# An antibody Fv against a histidine phosphatase family protein

The surface covered by this antibody was a patchwork of helices, loops and strands, with acidic side chains scattered among aromatic rings. It belonged to a histidine phosphatase family protein from Zhenhengia yiwuensis, of which the sequence below may be a single domain.

Target: MLTLYITRHGETEWNIQKRMQGHKDSPLTEKGRKQAQALGNYLKNIPFEKVFVSDSNRAYETACTIMEERDVPIIKEVRLREMNIGIWEGSTFEEVERLDPIESYHFWHEPHLYKPQGGESFFNTRDRAYSFIQELIEQHQEGNILLVTHTITLKHIMSLWDEREVAELWNEPFVSQTSLSIVELEEGRGTIKAYAETPHLE

Starting Fv: VH: EVQLVQSGAEVKKPGESLKISCKGSGYKYNDFNIGWVRQMPGKGLEWMGFILYSEGEINYAPSFQGQVTISADKSISTAYLQWSSLKASDTAMYYCARLGRFYYHIIMDSWGQGTLVTVSS VL: DIQMTQSPSSLSASVGDRVTITCRASQSILNRLAWYQQKPGKAPKLLIYAAAKLQSGVPSRFSGSGSGTDFTLTISSLQPEDFATYYCQQYYSDLRTFGQGTKVEIK

In silico complex, binder last:
């Protein structure tokens, strides 16, 4: 049995500012580092074989903080990057909505209709996330693996097992920073044991 | 299907304390977030505040800041609204509502049946 | 504080009529506007959010429109079960103010 532990990076400065954050990066906040530390403590007794992490600094710093001094390989994986949001990166959600109300509405309410400018569609992000997970499952038949990624990419990964369509991607649950999702994989079948839970935060 | 069941009606005197509850069930995912709304007799709806339990965020409308306490116990899916000293002007129907989350859109998509609080000398 | 003003405060209509209720915000709230229906003695029920997105299970005779400061709820063909008070609510700010309500009575 292979068990995947999947989390979102800790709180960043652009999360507080409500800025679109995809390919571009911002630092973890002090709260973000504490969130990652709390998750690390919660997972301390899980014998992880490997950690795969988005190569964004916010995700990598989160992964390093979770794992601290543990002797587990931390492998950067570009297919775990957040969706590239193109020309909207760094703009606030409200600025984007004023500038392009139609595509802003699509982005949040009808992601299957969203047309990117200089970035990815939701389908592009899904396809690369699926490609990574399929390769991971083929290469690993058992053990525990930690994935450190981002909101949209995480929801696409989980959609392999909750079977939601891209149109439904934003449906519950809300994926908060360092939330924990757990999937057990056996004989080609996945079972969601937790989705965006926060037992380590209080 | 999410359901919210509120504690029963209360009859109190001015100066007494009170804690009313809102218990949720039927959550598909463990994301317990609750907003509170007051409706005075014959009046419209008034926003009181919310709790987003996973983030530990509590927010109060200005007129209710310091007048009530919002809290929750996630382990039993229960939110609370509490007064340390009731006033006759607190006589109202109090609703809880589930806050359905959609990134930064937080929408009251399921409502409890209400708790009638009557405060009279 | 963002004030929400509904018009009219009440109206009477016949079954089959087209009913229109308006809501005006004191400042732009983009599309962060919801509509609720409340029947006598009952809790409110969500009809519409994001100004125009119909909540699951709500009849298609209900529709919403508008953005910025001016919003409209429309019932295309009034039914006997639509007798209720309707509230708009902004959720643009953490202070989620309601309109004063519009009572719809069936002749």

All structures and binding effects described here were computed, and none was measured. Each mutant was built on the running best and compared with it. Numbering runs sequentially along each chain, with antibody positions marked VH or VL.

## 1. VL position 30

L to Y at position 30 of VL, in CDR-L1, was predicted to diminish binding. Neither the starting design nor the mutant could be placed reliably on the target, so contacts offered no explanation.

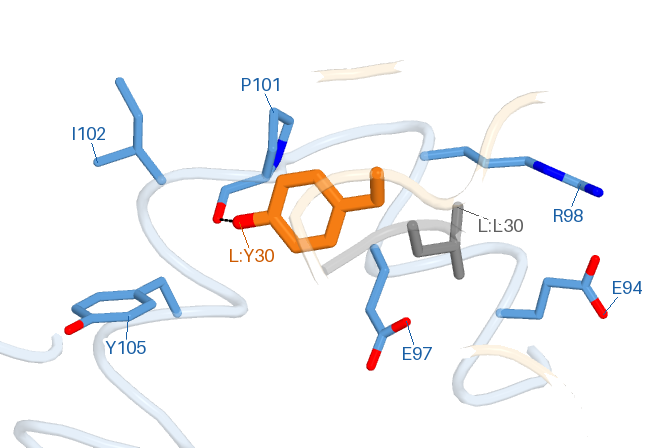
VL L to Y at position 30 near target E94, E97, R98 and Y105, with the old side chain gray, the new one orange and target residues blue. The close-ups each come from a single predicted structure, whose polar contacts are dashed; the text counts only contacts that most of the models share.

## 2. VH positions 31, 56 and 100

With D to E at position 31, G to L at position 56 and G to I at position 100, all in VH, computed binding went up. The Fv now had a defined pose. VH E31 lay against target P173 and F174 and hydrogen-bonded to the F174 backbone, despite the like charge of target E172 nearby. VH L56 met target L201 and E202, while VH I100 grazed E172. Added reach and nonpolar surface may have helped, though no mutation was tested alone. This mutant became the running best.

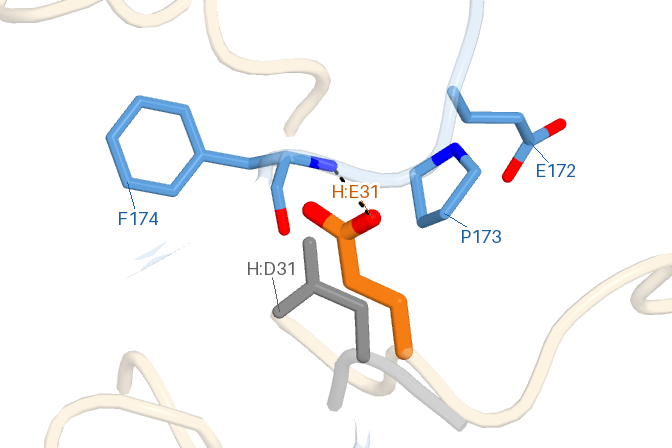
VH D to E at position 31, with target E172, P173 and F174.

## 3. VH position 29, VL positions 52 and 92

Y to R at VH position 29, A to Y at VL position 52 and Y to R at VL position 92 brought a large predicted loss. VH Y29 had hydrogen-bonded to target D162 and rested on E172, P173 and Y195. VL Y92 had hydrogen-bonded to target E94, whereas VL A52 had no lasting contact. The pose became uncertain, suggesting that arginines do not automatically suit an acidic surface.

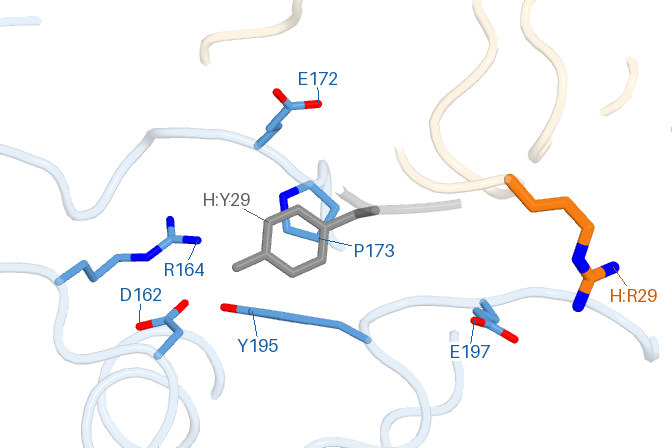
VH Y to R at position 29, overlaid on the earlier pose, with target D162, E172, P173 and Y195.

## 4. VH position 103

Y to G at VH position 103, in CDR-H3, left computed binding about the same. The tyrosine had lain against target F93, W108 and W170, while glycine only brushed W108, W170 and F174. The ring apparently gave little net benefit, but the running best retained it.

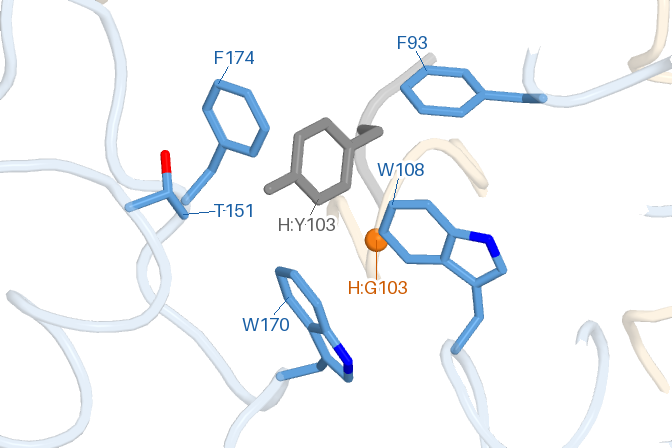
VH Y to G at position 103, with target F93, W108, W170 and F174.

## 5. VH positions 29 and 104, VL position 30

A mutant carrying Y to W at VH position 29, Y to F at VH position 104 and L to T at VL position 30 underperformed in silico. It had no dependable pose. Tryptophan lacked the hydroxyl that VH Y29 could offer target D162, and threonine was shorter than the leucine that had met target E94 and E97. VH Y104 had touched target F93. Any of these changes could have been responsible.

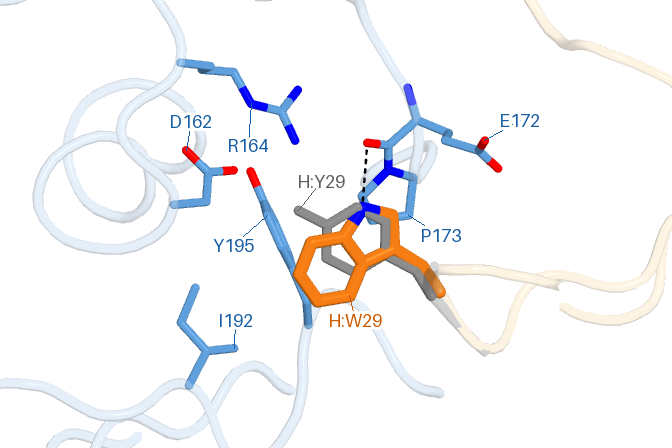
VH Y to W at position 29, with target D162, E172, P173 and Y195.

## 6. VH position 104, VL positions 31 and 52

Y to P at VH position 104, N to S at VL position 31 and A to K at VL position 52 made little predicted difference. Proline met target W108 where tyrosine had met F93. The serine grazed target E97, as asparagine had, and the lysine just reached Y105. Contacts with target P173, E202 and H109 lapsed elsewhere, perhaps offsetting any benefit.

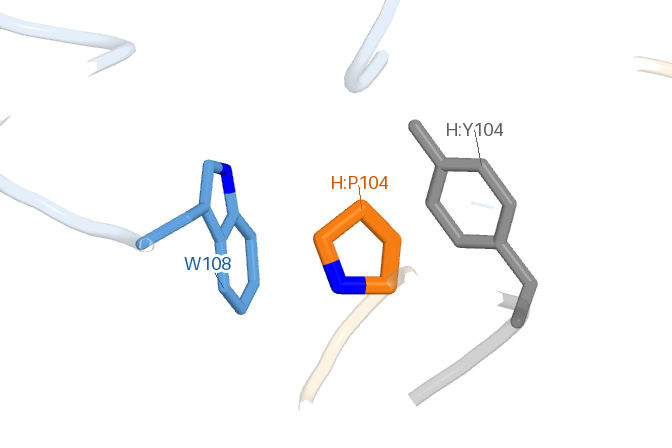
VH Y to P at position 104 beside target W108, with the old binder overlaid on the new pose.

## 7. VH position 30, VL positions 31 and 50

Computed binding held steady with N to D at VH position 30, N to L at VL position 31 and A to T at VL position 50. VL L31 settled against target Y105, and VL T50 added Y105 to the H109 contact made by alanine. However, VH D30 put a negative charge beside target E197, and VH E31 lost touch with P173. Favorable and unfavorable effects may have cancelled.

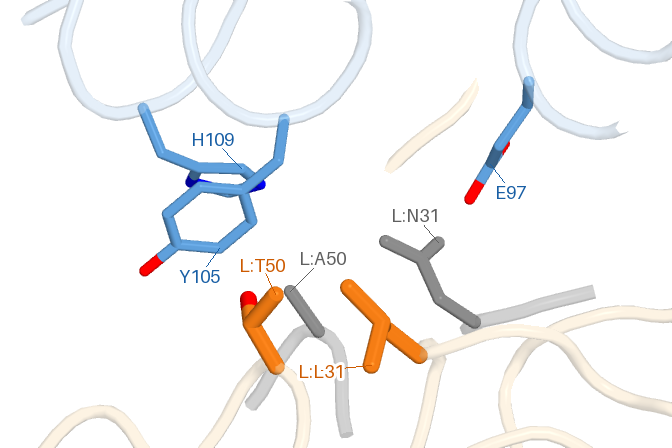
VL A to T at position 50 and N to L at position 31, with target E97, Y105 and H109.

## 8. VH positions 103, 104 and 105

Y to G at position 103, Y to P at position 104 and H to W at position 105, all in VH, outperformed the running best in silico. Glycine kept only light contacts, but proline lay against both target F93 and W108. Tryptophan reached target E97, where histidine had made no steady contact, and VL D94 gained a salt bridge to target K18. The reshaped CDR-H3 probably fitted better as a whole, and all three mutations were carried forward.

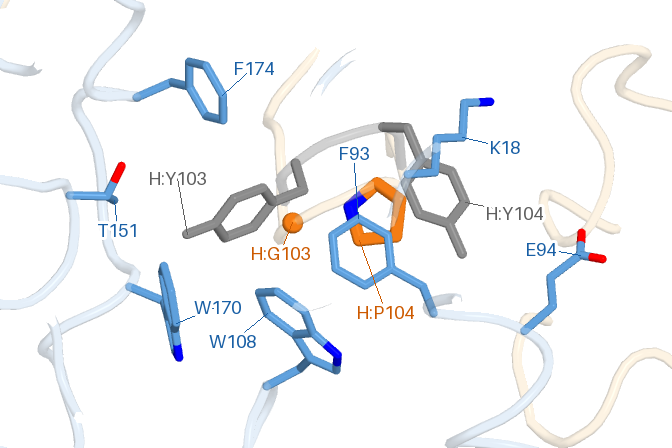
VH Y to G at position 103 and Y to P at position 104, with target F93, W108, W170 and F174.

## 9. VL position 31

On its own, N to L at VL position 31 produced a large predicted gain. Asparagine had merely skimmed target Y105. Leucine lay against Y105 and E97, and its backbone hydrogen-bonded to E97. VL K53 also gained contact with Y105, although the K18 salt bridge disappeared. A nonpolar side chain seemed to suit the tyrosine ring, a benefit perhaps masked in mutant 7 by the accompanying mutations or the earlier CDR-H3. The leucine was kept.

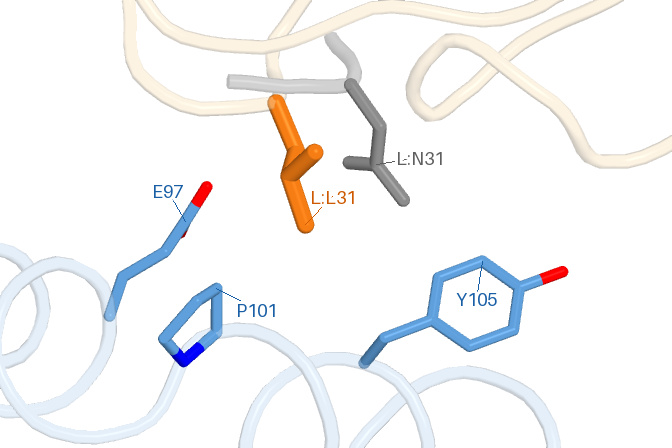
VL N to L at position 31, with target E97, P101 and Y105.

## 10. VH positions 56, 102 and 103

Computed binding fell sharply with L to Y at position 56, F to M at position 102 and G to H at position 103 of VH. Tyrosine preserved the contact with target E202, and histidine touched W108, T151, W170 and F174. Methionine, however, lost the hold that VH F102 had on target H109 and W170, and VL A50 parted from Y105. The missing phenyl ring was a plausible cause, though it was not isolated.

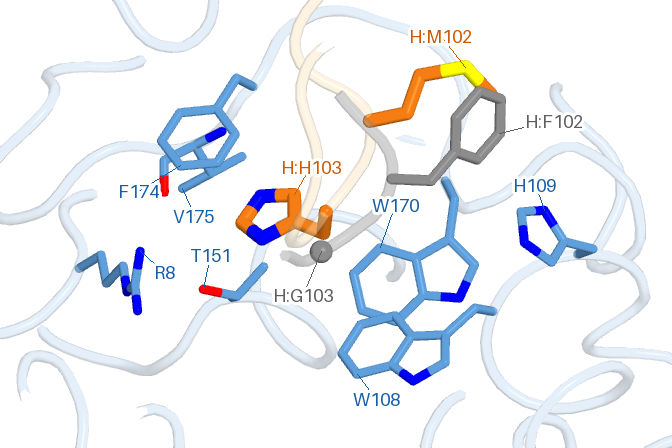
VH G to H at position 103 and F to M at position 102, with target W108, H109, W170 and F174.

## 11. VL position 50

A to Y at VL position 50, in CDR-L2, gave no clear predicted change. Alanine had touched target Y105 and H109. Tyrosine kept the Y105 contact and hydrogen-bonded to target E97 and the P101 backbone. Among the costs were the salt bridge from VH R98 to target E172 and the backbone bond from VL L31 to E97. This looked like an even trade, and alanine stayed.

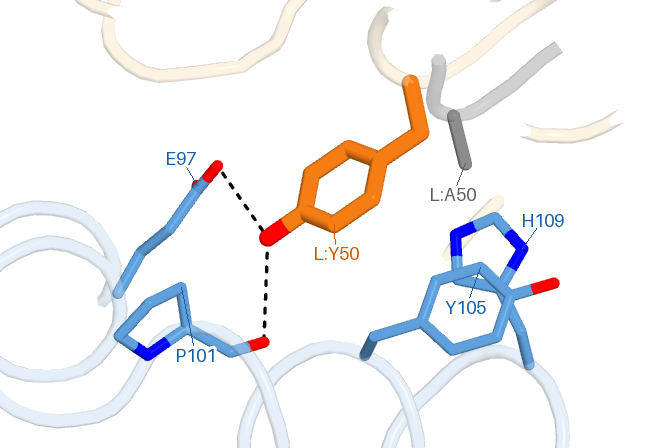
VL A to Y at position 50, with target E97, P101, Y105 and H109.

## 12. VH position 103, VL positions 31 and 53

The combination of G to Y at VH position 103, L to K at VL position 31 and K to Y at VL position 53 was predicted to bind far worse. No reliable pose remained. VL L31 had covered target Y105, and VL K53 had formed a salt bridge with target E110 and a hydrogen bond to the H109 backbone. These losses seemed likelier causes than the tyrosine at VH 103, which an earlier design had tolerated.

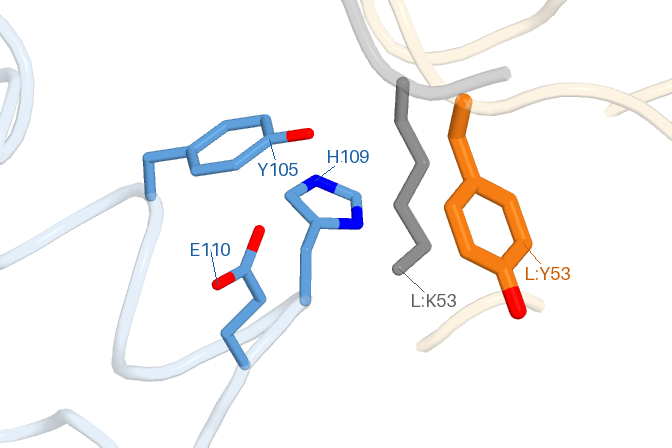
VL K to Y at position 53, with target Y105, H109 and E110.

## 13. VL position 49

Y to L at VL position 49, in the framework, was roughly neutral in silico. Tyrosine had rested on target H109, which leucine scarcely reached. That contact appeared dispensable, but the mutation was not adopted.

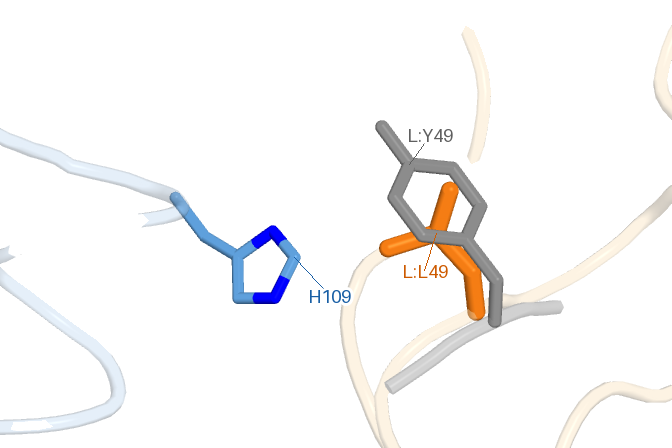
VL Y to L at position 49, with target H109.

## 14. VH position 29

Y to D at VH position 29, in CDR-H1, was predicted to diminish binding greatly. The ring had spanned target E172, P173 and Y195. Aspartate retained only the P173 contact and brought a like charge close to E172, while VH E31 lost its bond to the F174 backbone. Together with the arginine and tryptophan mutants, this suggested a site suited to tyrosine's particular shape and hydroxyl.

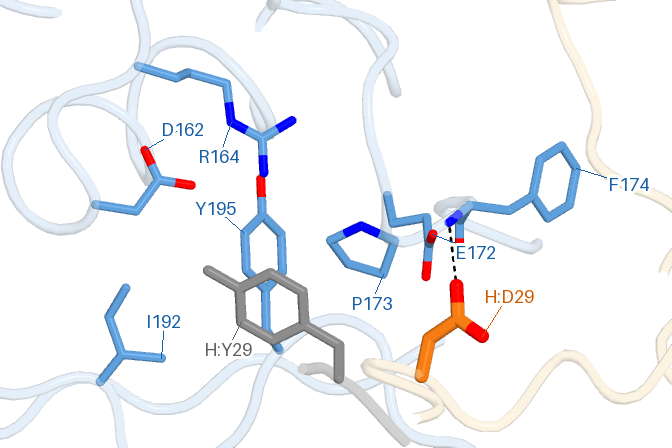
VH Y to D at position 29, with target E172, P173, F174 and Y195.

## 15. VH position 54

S to N at VH position 54, in CDR-H2, was predicted to boost binding. Like serine, asparagine hydrogen-bonded through its backbone to target T198. It also lay against T198 and added a hydrogen bond to the backbone of target A196, probably because its amide reached further than a hydroxyl. This mutant became the running best.

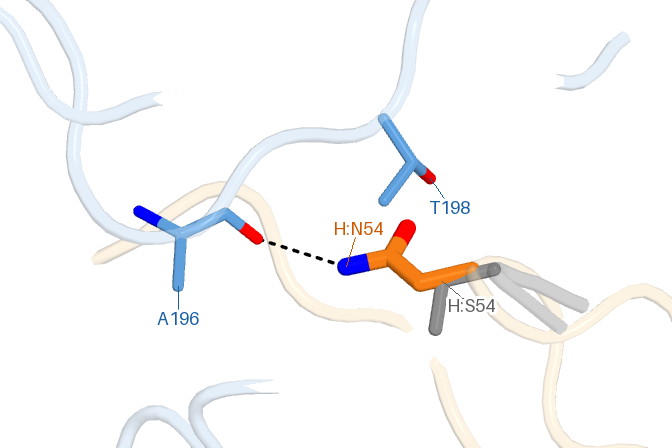
VH S to N at position 54, with target A196 and T198.

## 16. VL position 32

R to W at VL position 32 underperformed badly in silico. Arginine had formed a salt bridge with target E97 and a hydrogen bond with H109. Tryptophan touched both and hydrogen-bonded to E97, but could not pair with its charge. VL L31 also lost its backbone bond to E97, and VL K53 no longer rested on H109. Bulk seemed a poor substitute for the ion pair.

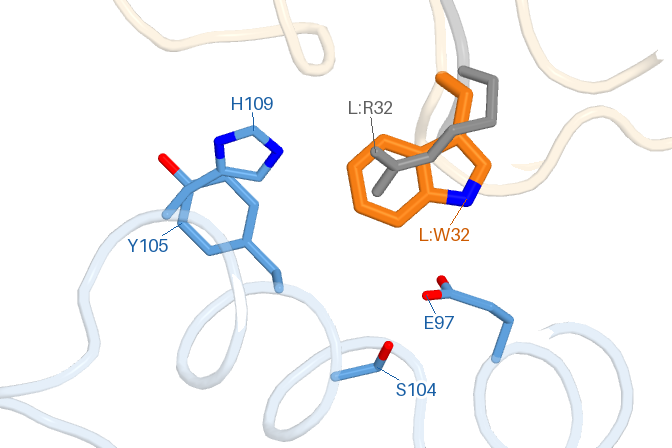
VL R to W at position 32, with target E97, Y105 and H109.

## 17. VL position 30

After L to R at VL position 30, computed binding went down. Leucine had lain across target E94, E97 and R98. Arginine gave up E94 and placed its positive charge near R98, and the backbone bond from VL L31 to E97 was lost. Since mutants with tyrosine or threonine here had also fallen short, leucine's size and nonpolar character probably suited this helix surface.

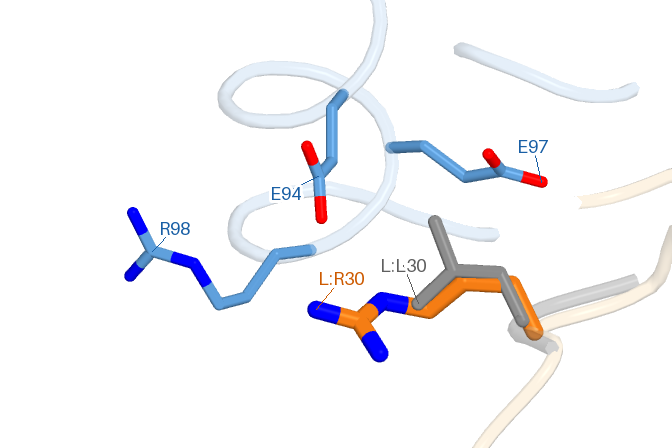
VL L to R at position 30, with target E94, E97 and R98.

## The final design

Mutant 15 was the best overall, with a confidently modelled interface and far better predicted binding than the start. It carried VH E31, N54, L56, I100, G103, P104 and W105, together with VL L31.

Final Fv: VH: EVQLVQSGAEVKKPGESLKISCKGSGYKYNEFNIGWVRQMPGKGLEWMGFILYNELEINYAPSFQGQVTISADKSISTAYLQWSSLKASDTAMYYCARLIRFGPWIIMDSWGQGTLVTVSS VL: DIQMTQSPSSLSASVGDRVTITCRASQSILLRLAWYQQKPGKAPKLLIYAAAKLQSGVPSRFSGSGSGTDFTLTISSLQPEDFATYYCQQYYSDLRTFGQGTKVEIK

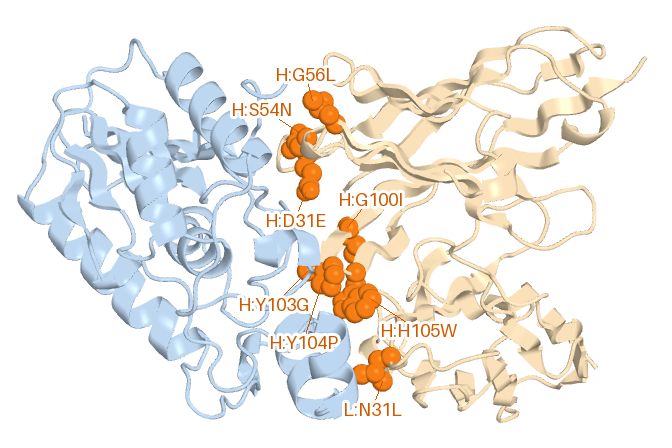
The final complex, with the target pale blue, the binder pale orange and side chains that differ from the start as orange spheres.

## What the target wanted from a binder

Along the target's helical face, from E94 to H109, the predictions favored leucines at VL positions 30 and 31, flanked by well-placed positive charges: VL R32 paired with target E97, and VL K53 with E110. VH F102 and P104 supplied rings against target F93, W108, H109 and W170, while VH position 103 needed no side chain.

Across the loops and strands, the predictions favored tyrosine at VH position 29, against target D162, P173 and Y195, and asparagine at VH position 54, bonding to the A196 backbone. VH E31 bonded to the target F174 backbone and VH R98 paired with E172, though neither was tested alone.

The changes to avoid, by these predictions, were an acid at VH position 29 beside target E172, a base at VL position 30 beside target R98, and an aromatic ring in place of the salt bridge at VL position 32. Extra contacts brought no predicted gain when they displaced established ones.